Designing a minibinder against ribosome-binding factor A

The binder covers a surface of bacterial ribosome-binding factor A where beta strands meet neighbouring helices, mixing hydrophobic side chains with charged ones. All structures and binding outcomes described here are computed, not measured.

Target sequence: MNLHQQKSLSLIRELAARFFRDQTSTKSLVTVTNCLPSRDGKKVTILITVLPEKFEAEALFFARRHRTELREFIKTHSRLQILPFFEVELDLIEKGWNLADKVKDNGKKLKKK

Starting binder, 64 residues: NEEEEEDPEQAEMIVEMARRGMEAYFAANPDLSPGQRAEVERIFEELARLAIERLIRRRRRAAQ

Predicted structure:
């Protein structure tokens, strides 16, 4: 709601993106797309996408195992006094939109055939 | 097992994320046919279901 919370979330998003970029293997690309705070602000869920899709489970497992390291990275690279607990989840909005667009495209392809 | 109840906040987040994504998609694509809308609904429902299943499976393994 306030500007301070919005700026904190933007910083967390940026630092999380850097953390996962530094940790990503050459097998997959992990992208941070958003950060969603819980209602009480005690948790922030970091949303990621993973390419190629076959590495989603592995990347999510890795990201969740390293939540403590992520928290420490954000702590040491920011001036935030109070840090939320972090969760990591696949960005179902982004993934869903990509799949939904294929529904539209498949309709066009079926029409041509 | 009662451990499933300790994740209702995360499960609610997953369901809400899928619902918001679907509603935003329909708002951005108002010209979808009824069949296309139904397929998009199935996509978002399936994504949420799979994410929740992963959550439940992980908790069972951790409880061992």
């Amino acid at each position: 709601m306030n500007l301070h919370q919005q700026k904190s979330l933007s910083l967390i998003r940026e630092l999380a993106a850097r953390f996962f970029r530094d940790q990503t293997s050459t097998k997959s690309l992990v992208t941070v797309t958003n950060c969603l705070p819980s209602r009480d602000g005690k948790k922030v869920t970091i949303l990621i996408t993973v390419l190629p899709e076959k590495f989603e489970a592995e990347a999510l497992f890795f990201a969740r195992r390293h939540r403590t390291e992520l928290r420490e990275f954000i702590k040491t690279h920011s001036r935030l006094q109070i840090l939320p607990f972090f969760e990591v989840e696949l960005d179902l909005i982004e993934k869903g939109w990509n799949l939904a667009d294929k529904v539209k495209d498949n309709g066009k392809k079926l029409k041509k055939k | 097992n009662e451990e499933e109840e300790e994740d209702p906040e995360q499960a609610e987040m997953i369901v809400e994320m899928a619902r918001r994504g679907m509603e935003a998609y329909f708002a951005a694509n108002p010209d979808l046919s009824p069949g296309q809308r139904a397929e998009v609904e199935r996509i978002f429902e399936e994504l949420a279901r799979l994410a929740i299943e992963r959550l439940i499976r992980r908790r069972r393994r951790a409880a061992q």

The binder meets this surface mainly through helices 2 and 3. Each variant is made from, and compared with, the running best, initially the starting design. Residues belong to the binder unless marked as the target's.

1. Problem: What do E9M in helix 2 and I43Y in helix 3 do? Solution: Predicted affinity is far lower, and both are dropped. Beforehand, E9 forms a salt bridge with target K43 and I43 rests against target L99. The variant cannot be placed reliably, so lost charge pairing and excess bulk are only possible explanations.

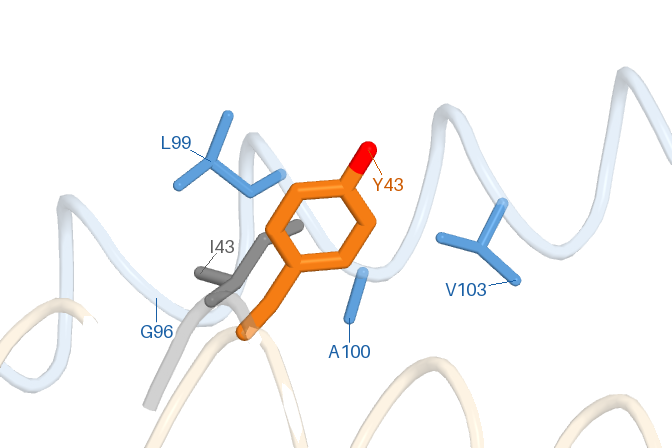
I43Y near target G96, L99, A100 and V103, with the old side chain gray, the new one orange and target residues blue. Only one of the repeated predictions is pictured each time, with dashes for its possible hydrogen bonds; the text counts only contacts that most of the models share.

2. Problem: How do F44D and R58Q, both in helix 3, fare? Solution: They are predicted to weaken binding greatly and are discarded. F44 originally covers target G96, while R58 lies near the like-charged target R64. No dependable arrangement emerges, but burying an aspartate may cost more than easing that repulsion gains.

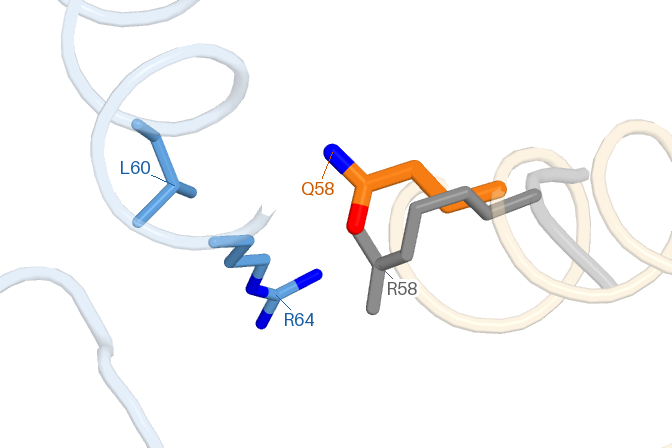
R58Q near target L60 and R64, with the variant laid onto the earlier design's pose.

3. Problem: What follows from D7E in a loop and Q10L in helix 2? Solution: The variant underperforms in silico and is set aside. Neither residue at position 7 holds a lasting contact. Q10 grazes target T45, R64, E87 and E89, whereas leucine grazes only target T45, suggesting that this polar patch suits an amide better.

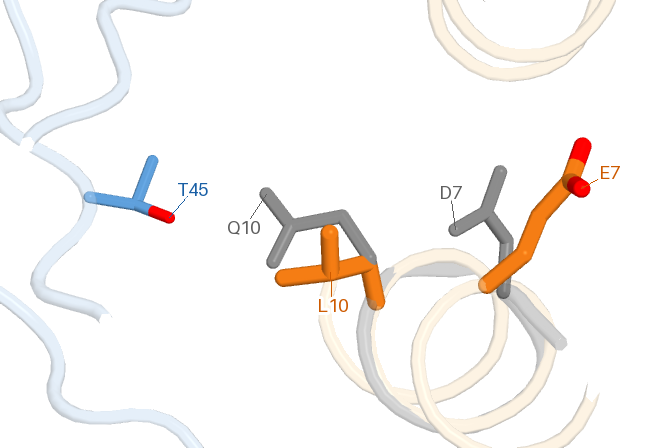
Q10L and D7E with target T45, the old binder laid onto the new pose.

4. Problem: What happens with V40I and E41R in helix 3? Solution: Predicted affinity is essentially unchanged, so the running best stands. The larger I40 keeps valine's contact with target A100 and also reaches target V103, without evident benefit. Position 41 has no regular partner in either design.

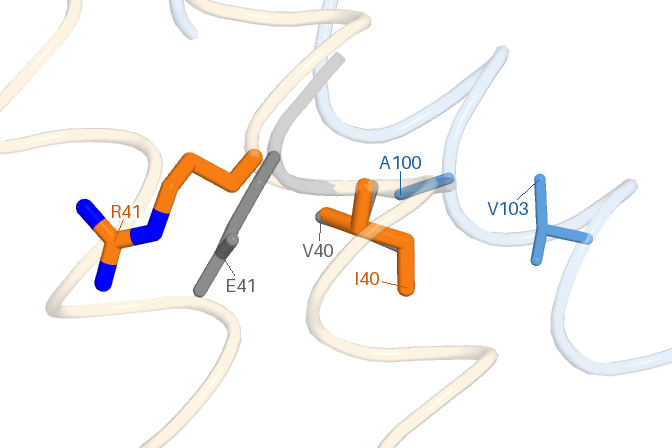
V40I and E41R with target A100 and V103.

5. Problem: What is the effect of M17Y in helix 2 with F44H in helix 3? Solution: The modelled interaction gets much weaker, and neither is kept. M17 originally nestles among target L47, D91, L92 and I93, and F44 covers target G96. The variant's placement is uncertain, but rigid tyrosine may fit worse than flexible methionine, and histidine may be too polar.

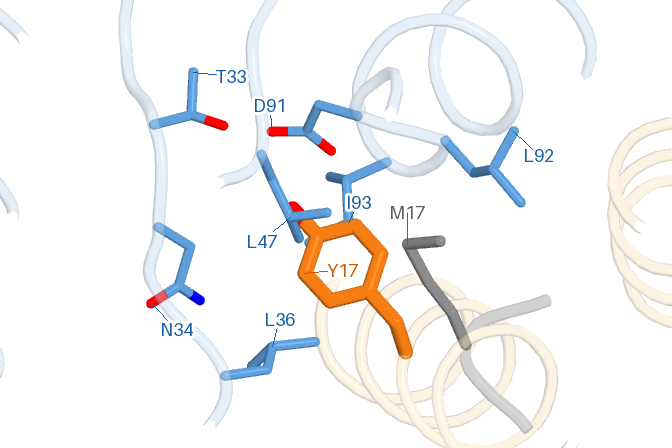
M17Y among target residues including L47, D91, L92 and I93.

6. Problem: How does the binder respond to E5R in helix 1 and I14L in helix 2? Solution: Predicted binding is stronger, making this the running best. Position 5 has no stable contact either way. L14 retains isoleucine's contact with target E89 and adds target L92, plausibly a better hydrophobic fit. Hydrogen bonds also appear from E9 to the backbone of target R39 and from Q10 to target E89. Neither substitution can take sole credit.

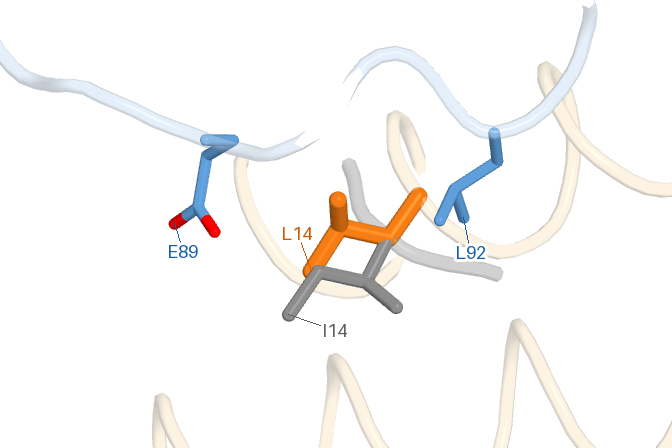
I14L beside target E89 and L92.

7. Problem: What comes of M13Q in helix 2 with A51N in helix 3? Solution: The pair underperforms badly in silico and is dropped. Position 13 trades packing against target L36 and T45 for a hydrogen bond to the backbone of target P37, and M17 loses target D91. Position 51 touches target L92 either way, so lost methionine packing is a plausible cause.

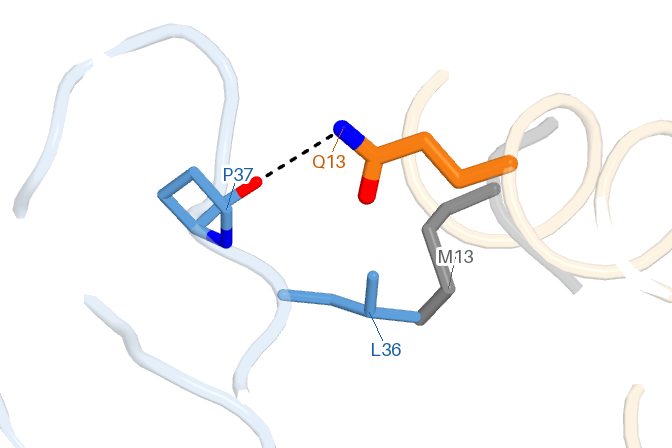
M13Q near target L36 and P37, with the old binder laid onto the new pose.

8. Problem: What do R5Y in helix 1 and R58Y in helix 3 do? Solution: Predicted affinity is higher, and both carry forward. Position 5 still lacks a steady partner. R58 pairs with target E89 but presses against the positive target R64. Y58 instead lies against target F61 and R64 and hydrogen-bonds to the backbone of target R64 and R65, while L55 also gains target R64. A neutral ring probably suits this basic, partly aromatic patch better.

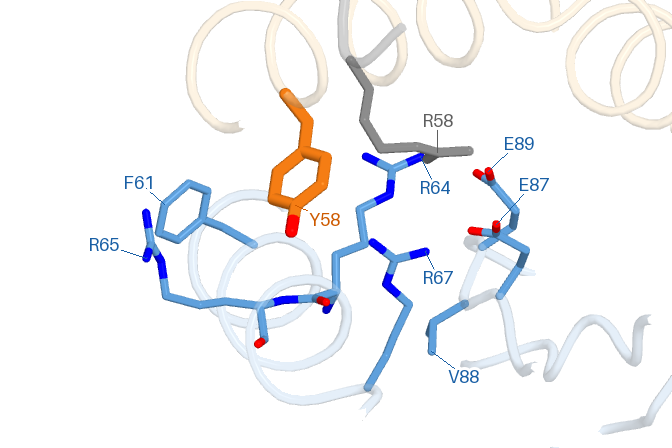
R58Y among target residues including F61, R64, R65 and E89.

9. Problem: How do E9F and M13Q, both in helix 2, fare? Solution: The modelled interaction gets weaker, so the running best holds. E9 only brushes target S38, but M13 sits against target T45 and E89. Neither replacement keeps a steady contact, and Q10 loses its hydrogen bond to target E89, which suggests a looser helix 2.

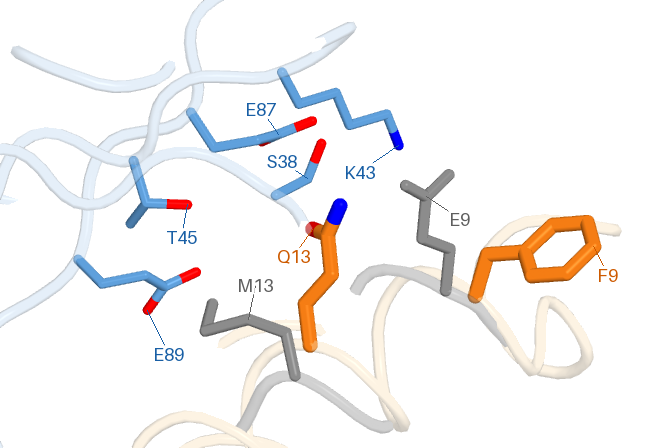
E9F and M13Q with target S38, K43, T45, E87 and E89.

10. Problem: What follows from G21M in helix 2 and L55E in helix 3? Solution: Predicted binding is far weaker, and both are discarded. The backbone hydrogen bond from G21 to target W97 gives way to methionine packing against target L92 and I93. E55 replaces leucine's contact with target R64 by a salt bridge, but approaches the acidic target E87 and E89. Crowding, repulsion or both may be responsible.

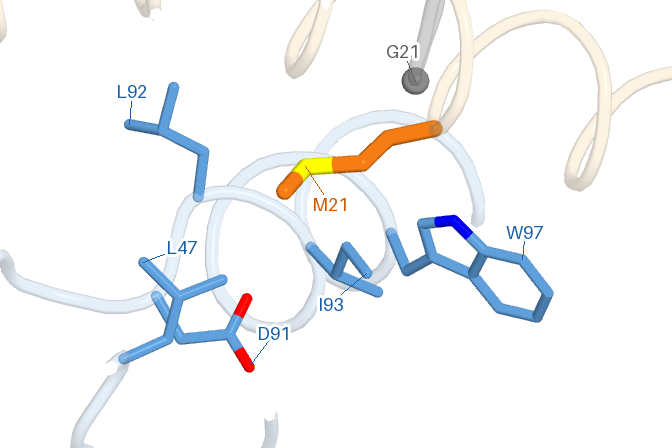
G21M near target L47, D91, L92, I93 and W97.

11. Problem: What happens when Y5R in helix 1 accompanies A51N in helix 3? Solution: The variant outperforms the running best in silico and replaces it. Position 5 remains unengaged, N51 touches target L92 as alanine does, and R54 loses target L60. These contacts do not explain the gain, but A51N is evidently acceptable here, unlike in its pairing with M13Q in variant 7.

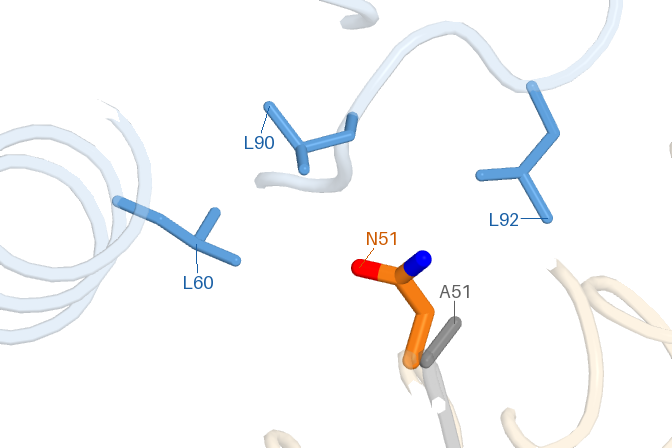
A51N near target L60, L90 and L92.

12. Problem: What is the effect of R20Q in helix 2 with Y58R in helix 3? Solution: Predicted affinity is much lower, and neither is kept. Position 20 has no consistent contact before or after. R58 forms salt bridges with target E87 and E89, but gives up tyrosine's backbone hydrogen bond and packing against target F61 and R65. Those losses, plus repulsion from target R64, may outweigh the bridges.

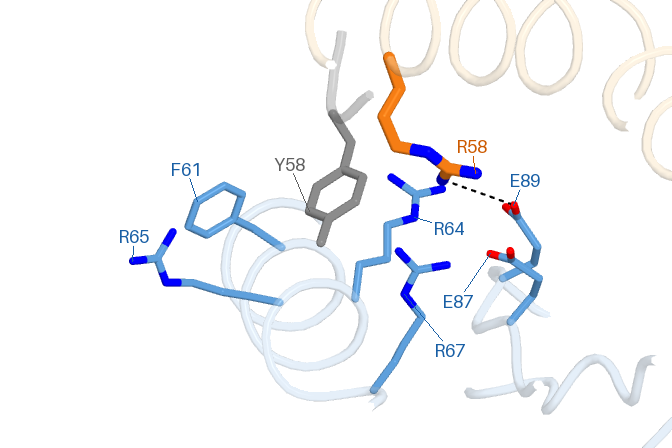
Y58R with target F61, R64, R65, R67, E87 and E89.

13. Problem: What comes of L14I in helix 2 with Y58R in helix 3? Solution: The combination is predicted to weaken binding sharply and is dropped. I14 keeps target E89 but loses target L92, while R58 loses target F61 and R65 and again puts positive charge against target R64. Two large setbacks sharing Y58R point to the tyrosine's importance, though neither isolates it.

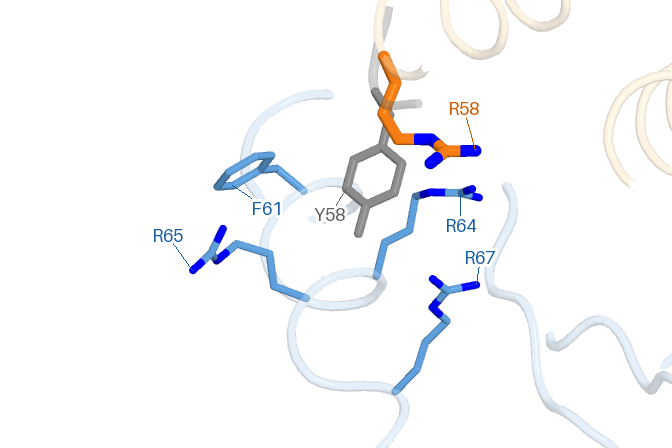
Y58R beside target F61, R64, R65 and R67.

14. Problem: How does the binder respond to E9F in helix 2 and E41R in helix 3? Solution: Predicted binding is weaker, leaving the running best in place. F9 leans on target S38 and K43, which E9 only skims, and position 41 stays unengaged. R59 loses its salt bridge with target E87. Since E41R also occurs in the neutral variant 4, a hydrophobic ring on polar ground seems the likelier liability.

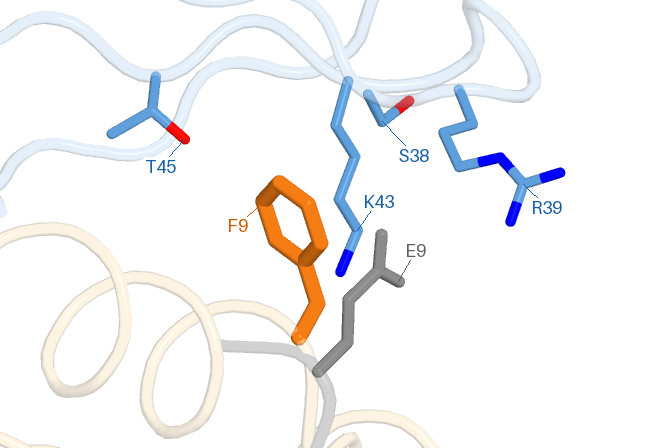
E9F near target S38, R39, K43 and T45.

15. Problem: What do E9F in helix 2 and L55I in helix 3 do together? Solution: The modelled interaction gets far weaker, and both are rejected. F9, like E9, hardly reaches target K43. Position 55 shifts from target R64 to target L60, and Y58 loses both its packing and its hydrogen bond with target R64. Isoleucine's branching near the backbone may unsettle this end of the helix.

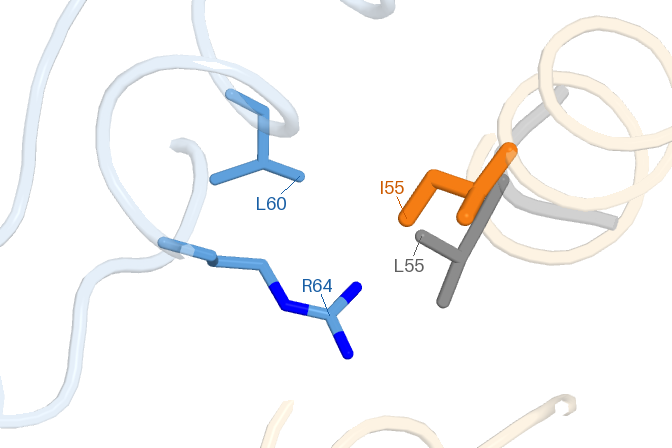
L55I near target L60 and R64, with the old binder laid onto the new pose.

16. Problem: How do M13Q in helix 2 and E45Q in helix 3 fare? Solution: They underperform in silico and are not adopted. Q13 hydrogen-bonds to target T45, replacing methionine's packing against target T45 and E89, while binder position 45 has no lasting contact either way. Every variant carrying M13Q loses ground, suggesting that nonpolar packing matters more here than a hydrogen bond.

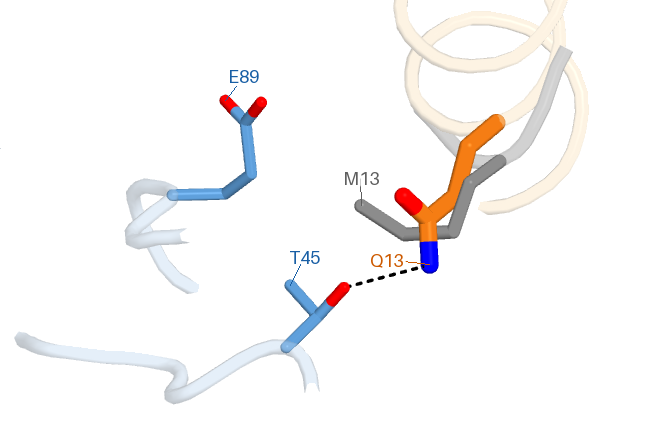
M13Q beside target T45 and E89.

The overall best is variant 11, which differs from the start by E5R, I14L, A51N and R58Y. Its predicted affinity is far higher than the starting design's, and its interface is modelled with confidence.

Final sequence: NEEEREDPEQAEMLVEMARRGMEAYFAANPDLSPGQRAEVERIFEELARLNIERLIRYRRRAAQ

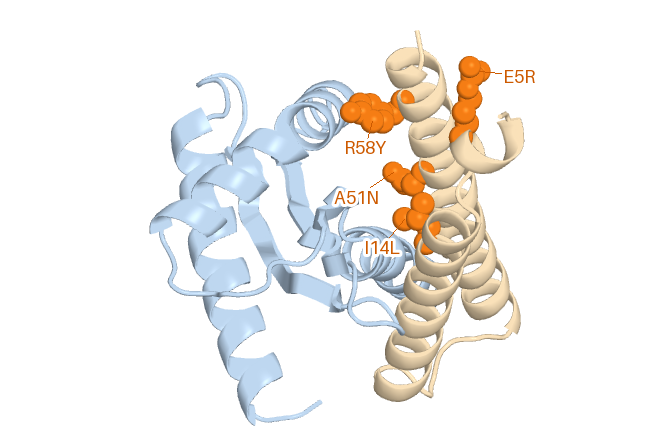
The whole final complex, with the target pale blue, the binder pale orange and side chains that differ from the start as orange spheres.

Against this target, the predictions favor a largely hydrophobic binder face with polar edges, although paired substitutions make each single-position preference an inference. On helix 2, M13, L14 and M17 supply nonpolar side chains for the region around target T45, L47, E89 and L92. Q10 offers an amide to target E89, tiny G21 lets the backbone meet target W97, and Y25 covers target W97, A100 and D101. On helix 3, V40, I43, F44 and L47 line the target helix from K95 to A100, while L55 and aromatic Y58 engage the patch around target F61 and R64. Salt bridges from D7, R54 and R59 reach target K43, E56 and E87, respectively.

The predictions disfavor variants with polar replacements at binder positions 13 or 44, extra bulk at 17, 21 or 43, hydrophobic residues at 9 or 10, glutamate or isoleucine at 55, or arginine at 58. They also caution against trading established packing for a new salt bridge or hydrogen bond.